# Mutations in a helical minibinder against a cyanobacterial 2Fe-2S ferredoxin domain

A cysteine in a glycine-rich loop, of the kind that holds the iron-sulfur cluster in ferredoxins, marked the binding site. The target was a 2Fe-2S ferredoxin-type domain-containing protein from Cyanophyceae, and the binder was an 87-residue minibinder with four helices.

Target sequence: MNKKLCKISFEQNYPDIHLNKNDNLSEYLTIQNSPILFGCRTGICGTCLVSIKGDIPPPSEEEKEILEIFAPENPQARLACQIQLTNDIEISPLT

Starting binder: SNYYEEQAKRVKNDPKLRRGLINMHKNLLNDPKKLEKWLEILKRHPEKAEEALIGFSEGILKEVGEEDPEAKEVFEKLIEVIRERVQ

A model of the two together, with the target as the first chain:
Amino acid sequence: MNKKLCKISFEQNYPDIHLNKNDNLSEYLTIQNSPILFGCRTGICGTCLVSIKGDIPPPSEEEKEILEIFAPENPQARLACQIQLTNDIEISPLT
Amino acid sequence: SNYYEEQAKRVKNDPKLRRGLINMHKNLLNDPKKLEKWLEILKRHPEKAEEALIGFSEGILKEVGEEDPEAKEVFEKLIEVIRERVQ
Repeated sequence: MNKKLCKISFEQNYPDIHLNKNDNLSEYLTIQNSPILFGCRTGICGTCLVSIKGDIPPPSEEEKEILEIFAPENPQARLACQIQLTNDIEISPLT
Repeated sequence: SNYYEEQAKRVKNDPKLRRGLINMHKNLLNDPKKLEKWLEILKRHPEKAEEALIGFSEGILKEVGEEDPEAKEVFEKLIEVIRERVQ
């Protein structure tokens, strides 16, 4: 059965947020509803670096190159602006 | 735009977040191997570098550059390096 909404949970004192599958986090997460900072939104900076848990597509090869620069040897590190939101996630900033 | 201005104001109003952001870019600028790797990525994607850097880094300087000398130093250098090396 297809899931209509994905739940985004935070480790900090922010309520869970529900977004549509494939919504871009950078369009919907704000300073009022999340602890995540977005900078470039194009996947070339580390401003949106997060630790993430969830069954979501792995990073592209381009994202991996950036992750090696800003978060080497961290298997949970992702760029939040590059997440393809396909399932529930738990997310926290690494910056 | 409103997006970059909103993010820059958050950086202005959250000292822990601002210090972390400054330190991340300062460490990048002071690590020649990581910096060269990053610049090579930007050279392959100049449109991403231009859009993000003009919007984000200039916004940070506008909001905190006069009150935070470390932020000014780091983000001015970041812009300088990208303009000189990626263009």

All structures and mutation effects came from computation, and none was measured in an experiment.

That cysteine, Cys40, lay under the binder's fourth helix. The first helix met the target's Ile31 to Arg41 stretch, the second covered Leu37 and Phe70, and the third lay across Ile44 and the target helix bearing Glu65 and Ile69. Each mutant was made from the running best and compared with it.

## Q7I/F56Y

Q7I/F56Y left predicted affinity about the same and was not kept. Binder Ile7 still touched target Leu37 but could not make glutamine's hydrogen bond to the Phe38 backbone, which binder Tyr3 took over. The new hydroxyl of Tyr56 bonded to target Thr47, while binder Arg10 lost its bonds to the target backbone from Ser34 to Ile36. Gains and losses may have cancelled.

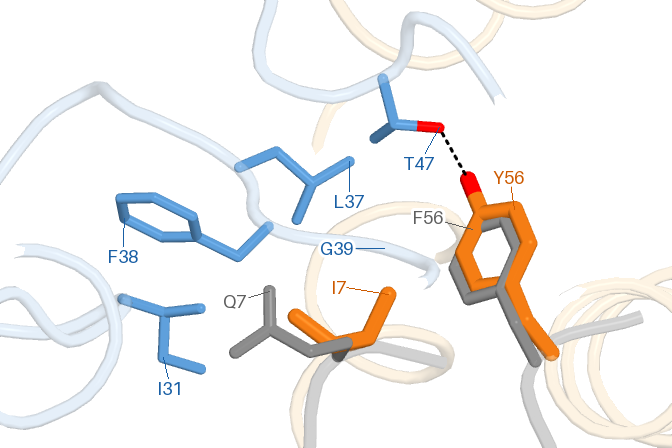
Q7I/F56Y, with old side chains in gray, new ones in orange and target residues, including Leu37, Phe38 and Thr47, in blue. Only one of the repeated predictions is pictured each time, with dashes for its possible hydrogen bonds; only those that persist from model to model count as bonds in the text.

## Q7A

Q7A came out ahead in the prediction and became the running best. Alanine kept the contact with target Leu37. Binder Tyr3 gained target Ile31 and a hydrogen bond to the Phe38 backbone, and binder Tyr4 bonded to the Gly39 backbone, although Val11 left Leu37. A small side chain here may have let the first helix settle against the loop.

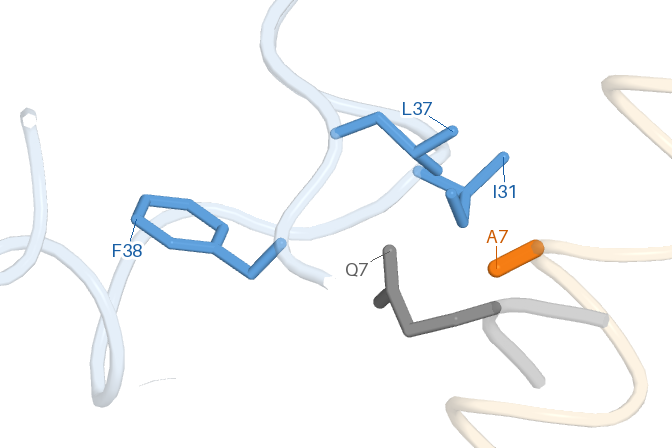
Q7A beside target Ile31, Leu37 and Phe38.

## M24L/L42I

The prediction hardly moved with M24L/L42I, which was set aside. Binder Leu24 covered target Gly46 and Phe70 as methionine had, and Ile42 stayed against target Ile44. Both sites appeared to accept a similar hydrophobic side chain.

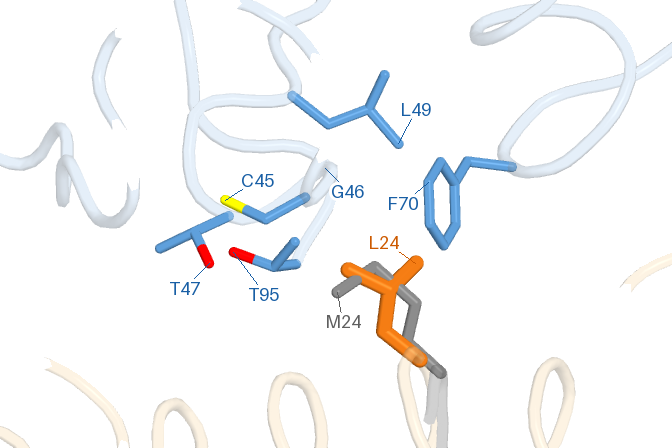
M24L near target Gly46, Thr47 and Phe70.

## L42A/A52G

L42A/A52G finished level with the running best and was not adopted. Binder Ala42 no longer reached target Ile44, which Leu53 also left, and Gly52 only grazed Gly39 and Cys40. The backbone of binder Lys48 gained a hydrogen bond to target Thr42, but the contacts did not clearly explain why the lost packing cost so little.

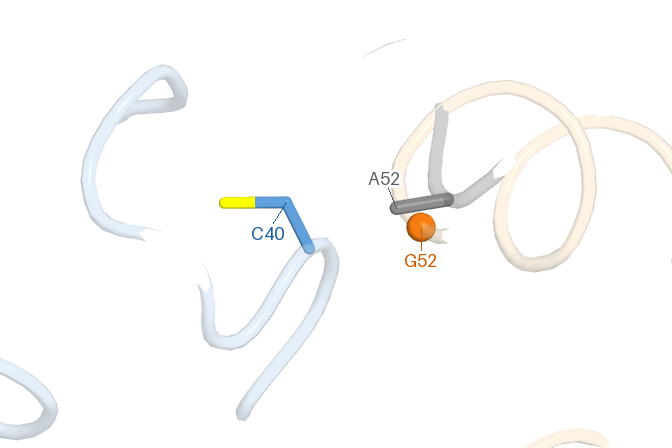
A52G opposite target Cys40.

## L17M

Predicted affinity was essentially unchanged by L17M, so leucine stayed. From the second helix, the more flexible methionine rested on target Leu37 as leucine had, while binder Ala7 lost its contact with that residue.

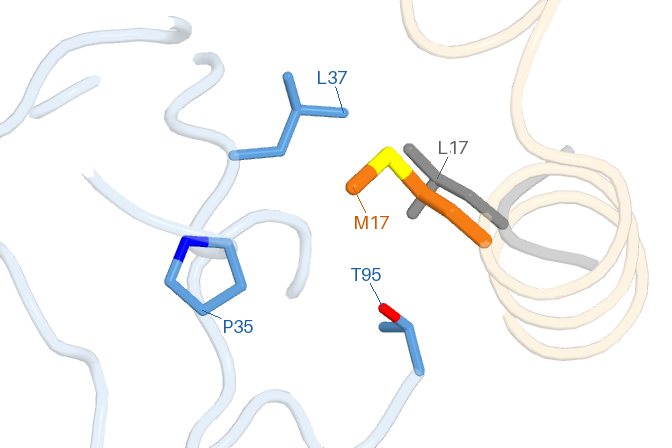
L17M with target Pro35, Leu37 and Thr95.

## R44K

R44K made no appreciable difference to the prediction and was dropped. Lysine kept the positive charge on the third helix but lost arginine's salt bridge to target Glu65, and binder Ile41 also left Glu65. The bridge probably contributed little, as is common where water competes for the charges.

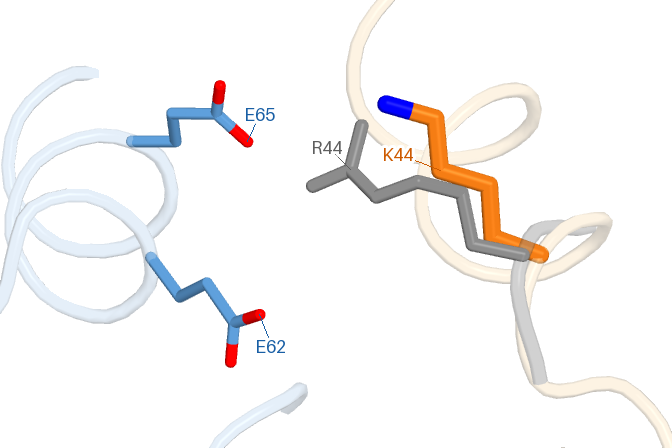
R44K facing target Glu62 and Glu65.

## Y4A/A49V

With Y4A/A49V, predicted affinity was higher, and both mutations were carried forward. Binder Ala4 gave up tyrosine's packing and hydrogen bond at target Gly39, and Val49 lost alanine's contact with Ile44. Elsewhere, binder Tyr3 reached target Thr30, and Lys48 gained Ile44 and a bond to the Thr42 backbone. Neither new side chain held the target steadily, so the benefit was presumably indirect and could not be assigned to either.

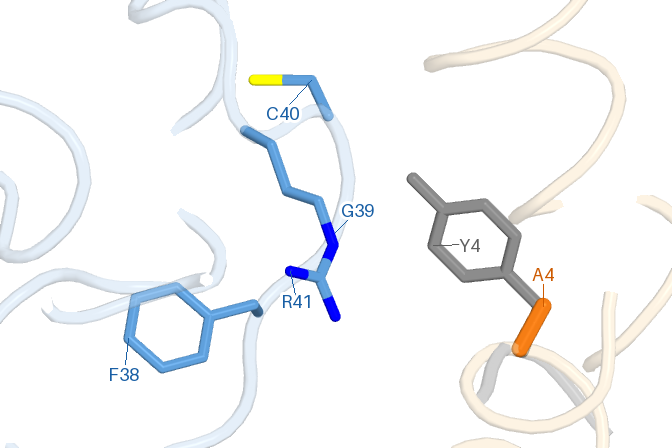
Y4A beside the target loop from Phe38 to Arg41.

## L17M on the Q7A/Y4A/A49V background

Repeated on the new running best, L17M again tied in the prediction and was not retained. Methionine preserved the contact with target Leu37, while binder Glu6 lost a hydrogen bond to target Gln32 at no evident cost.

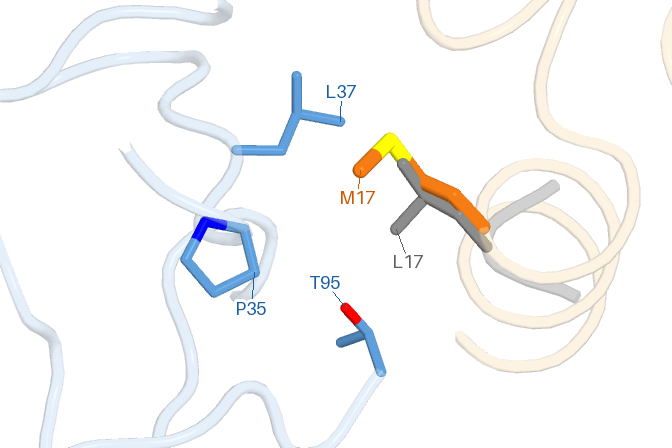
L17M on this background, near target Pro35, Leu37 and Thr95.

## M24I/E58L

M24I/E58L came out behind in the prediction and was rejected. The shorter, branched Ile24 kept target Phe70 but lost Gly46 and Thr95. Binder position 58 had no stable target contact before or after. Binder Tyr3 shifted to target Ser26, abandoning Thr30, Ile31 and its bond to Phe38. Either disturbance could have mattered.

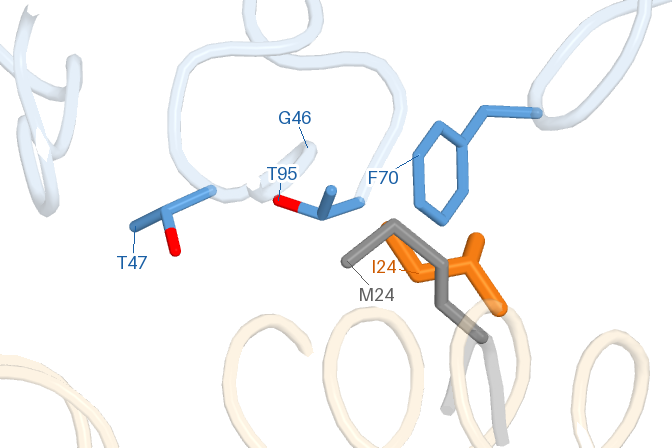
M24I among target Gly46, Thr47, Phe70 and Thr95.

## L17M/M24I

L17M/M24I had about the same predicted affinity as the running best, which stood. Binder Met17 lay on target Leu37, now joined by Val11 and Leu21, and this time Ile24 held Gly46 as well as Phe70. Since L17M alone had been neutral, isoleucine seemed tolerable at position 24.

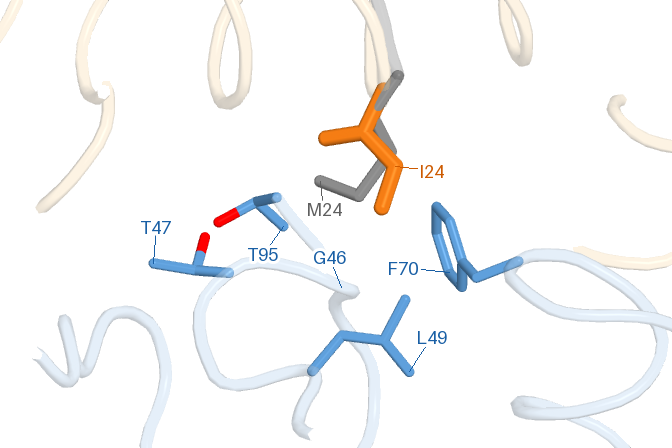
M24I in this mutant, with target Gly46, Leu49 and Phe70.

## H25R

H25R neither raised nor lowered predicted affinity appreciably and was left out. The binder's histidine had only brushed target Thr47, whereas arginine hydrogen-bonded to it and to the Cys45 backbone. The cost of ordering and desolvating a long charged side chain may have offset those bonds.

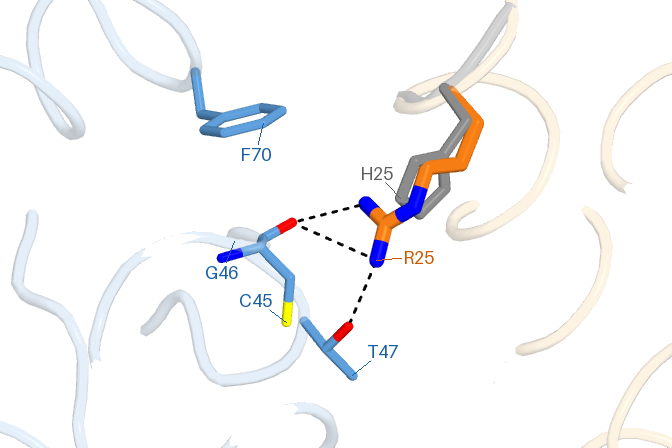
H25R near target Cys45, Gly46, Thr47 and Phe70.

## A4Y/E58L

A4Y/E58L moved ahead in the prediction and became the running best. The restored binder Tyr4 lay against target Gly39 and hydrogen-bonded to its backbone and to Arg41. Leu58 made no lasting target contact, but its neighbour Ser57 settled onto target Gly39, Cys40 and Cys45 as binder Phe56 left Gly39.

Tyrosine's contacts offered a tempting explanation, yet an earlier mutant had improved while removing it, and E58L had been part of one that fell behind. The effects probably depended on the accompanying mutations, and neither was tested alone.

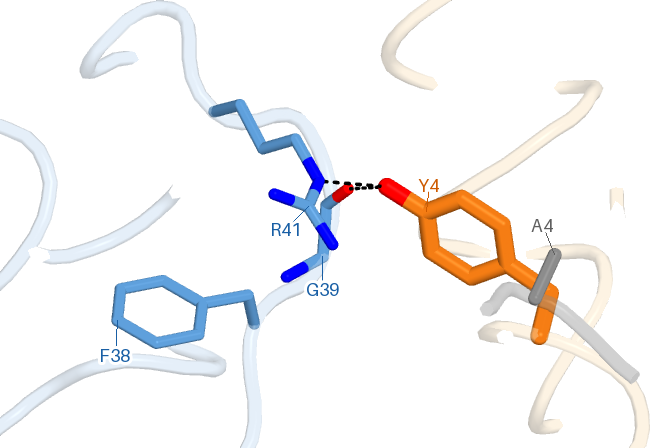
A4Y with target Phe38, Gly39 and Arg41.

## L53F

Predicted affinity was lower for L53F, so leucine remained. On the fourth helix, phenylalanine kept target Ile44 and added Cys45. The extra contact did not explain the decline, though a rigid ring may have been too bulky against this loop.

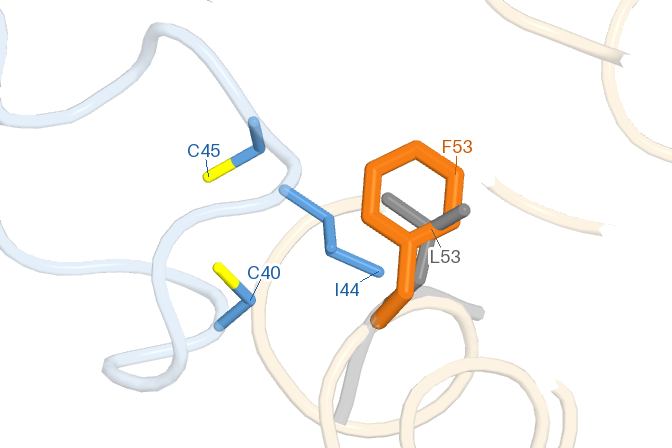
L53F against target Cys40, Ile44 and Cys45.

## A7N/I41T

A7N/I41T fell behind in the prediction and was discarded. Binder Asn7 pressed on target Leu37, which alanine had by then only skimmed, while Tyr3 lost Thr30 and Ile31 and Tyr4 lost its bond to Gly39. The smaller, more polar Thr41 kept target Ile66 but not Glu65. Crowding under the first helix and thinner packing under the third were both plausible causes.

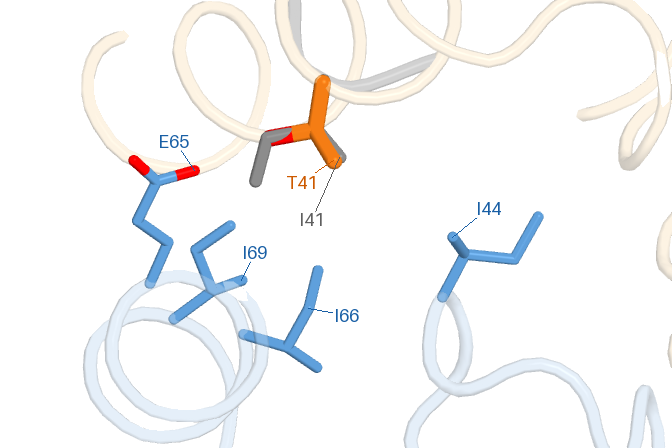
I41T near target Ile44, Glu65, Ile66 and Ile69.

## A52S/S57H

A52S/S57H lowered predicted affinity and was not kept. Binder Ser52 stayed on target Cys40, as alanine had. His57 lost serine's close fit against Gly39, Cys40 and Cys45, and the hydrogen bond to Thr47 gave way to a glancing contact. That suggested too little room for a ring, although A52S may have contributed.

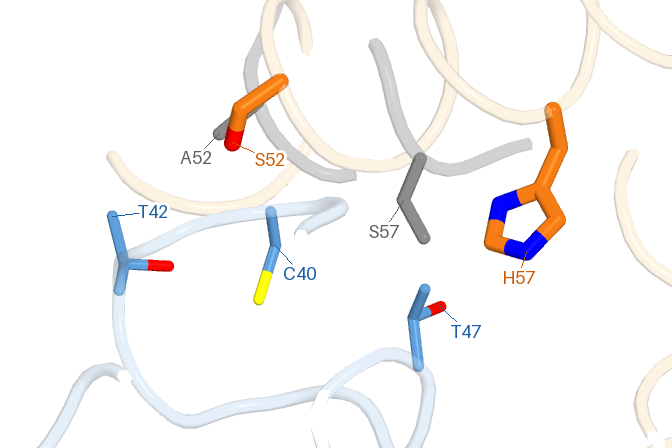
A52S/S57H, with the old binder laid onto the new pose, beside target Cys40, Thr42 and Thr47.

## Y3K/S57M

Y3K/S57M came out far behind in the prediction and was rejected. Binder Lys3 touched only target Arg41, a like charge, giving up tyrosine's contacts with Thr30, Ile31 and Phe38. Met57 kept none of serine's contacts, and binder Tyr4 lost its hydrogen bonds to Gly39 and Arg41. Loosening two helices from the same loop at once may explain the size of the drop.

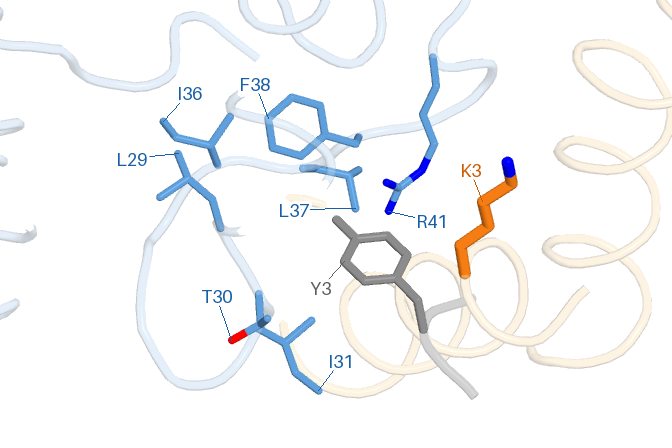
Y3K with target Thr30, Ile31, Phe38 and Arg41.

## K37S

K37S was on a par with the running best in the prediction and was not taken up. Binder Ser37 still touched target Ile69, suggesting that lysine's length and charge were dispensable there.

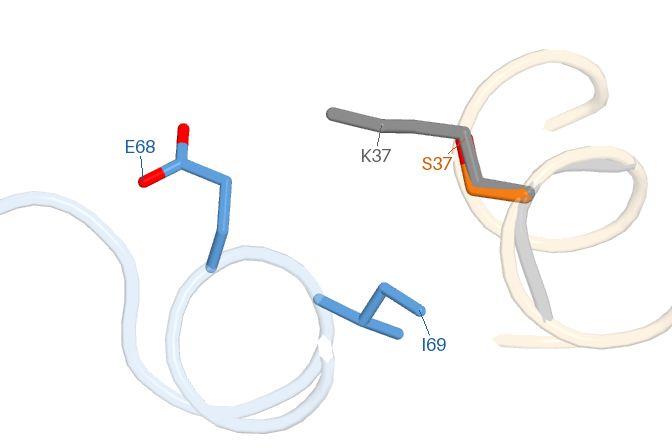
K37S beside target Glu68 and Ile69.

## Q7A/A49V/E58L

The best design overall carried Q7A/A49V/E58L, with Tyr4 removed and then restored. It came out far ahead of the starting binder in the prediction, and its interface was modelled with confidence.

Final binder: SNYYEEAAKRVKNDPKLRRGLINMHKNLLNDPKKLEKWLEILKRHPEKVEEALIGFSLGILKEVGEEDPEAKEVFEKLIEVIRERVQ

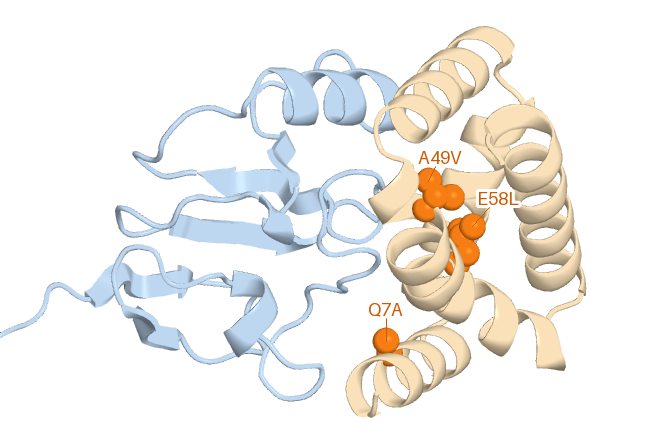
The final complex, with the target in pale blue, the binder in pale orange and side chains that differ from the start as orange spheres.

## What the predictions favored

The predictions favored a close fit to the target loop from Phe38 to Thr47. Binder Tyr3 and Tyr4 combined aromatic packing with hydrogen bonds to its backbone. Tyr3 had the stronger case, since every mutant that lost its contacts with both Thr30 and Ile31 fell behind. Alanine at binder position 7 was the only mutation to improve the prediction on its own. On the fourth helix, the favored arrangement had small residues facing the cysteines, Ala52 and the hydrogen-bonding Ser57, with Leu53 on target Ile44.

The target's Ile66, Ile69 and Phe70 were covered by hydrophobic binder residues: Met24, Leu28, Trp38 and Ile41. Position 24 also accepted leucine. Leu28 and Trp38 were never varied, nor were Glu6 and Arg10, which supplied hydrogen bonds around target Ile31.

The predictions argued against a larger ring at binder position 53 and, less certainly because the mutations came in pairs, against bulk at 57, lysine at 3, and asparagine at 7 with threonine at 41. Added hydrogen bonds from positions 25 and 56 brought no evident predicted gain, and the salt bridge to target Glu65 appeared expendable.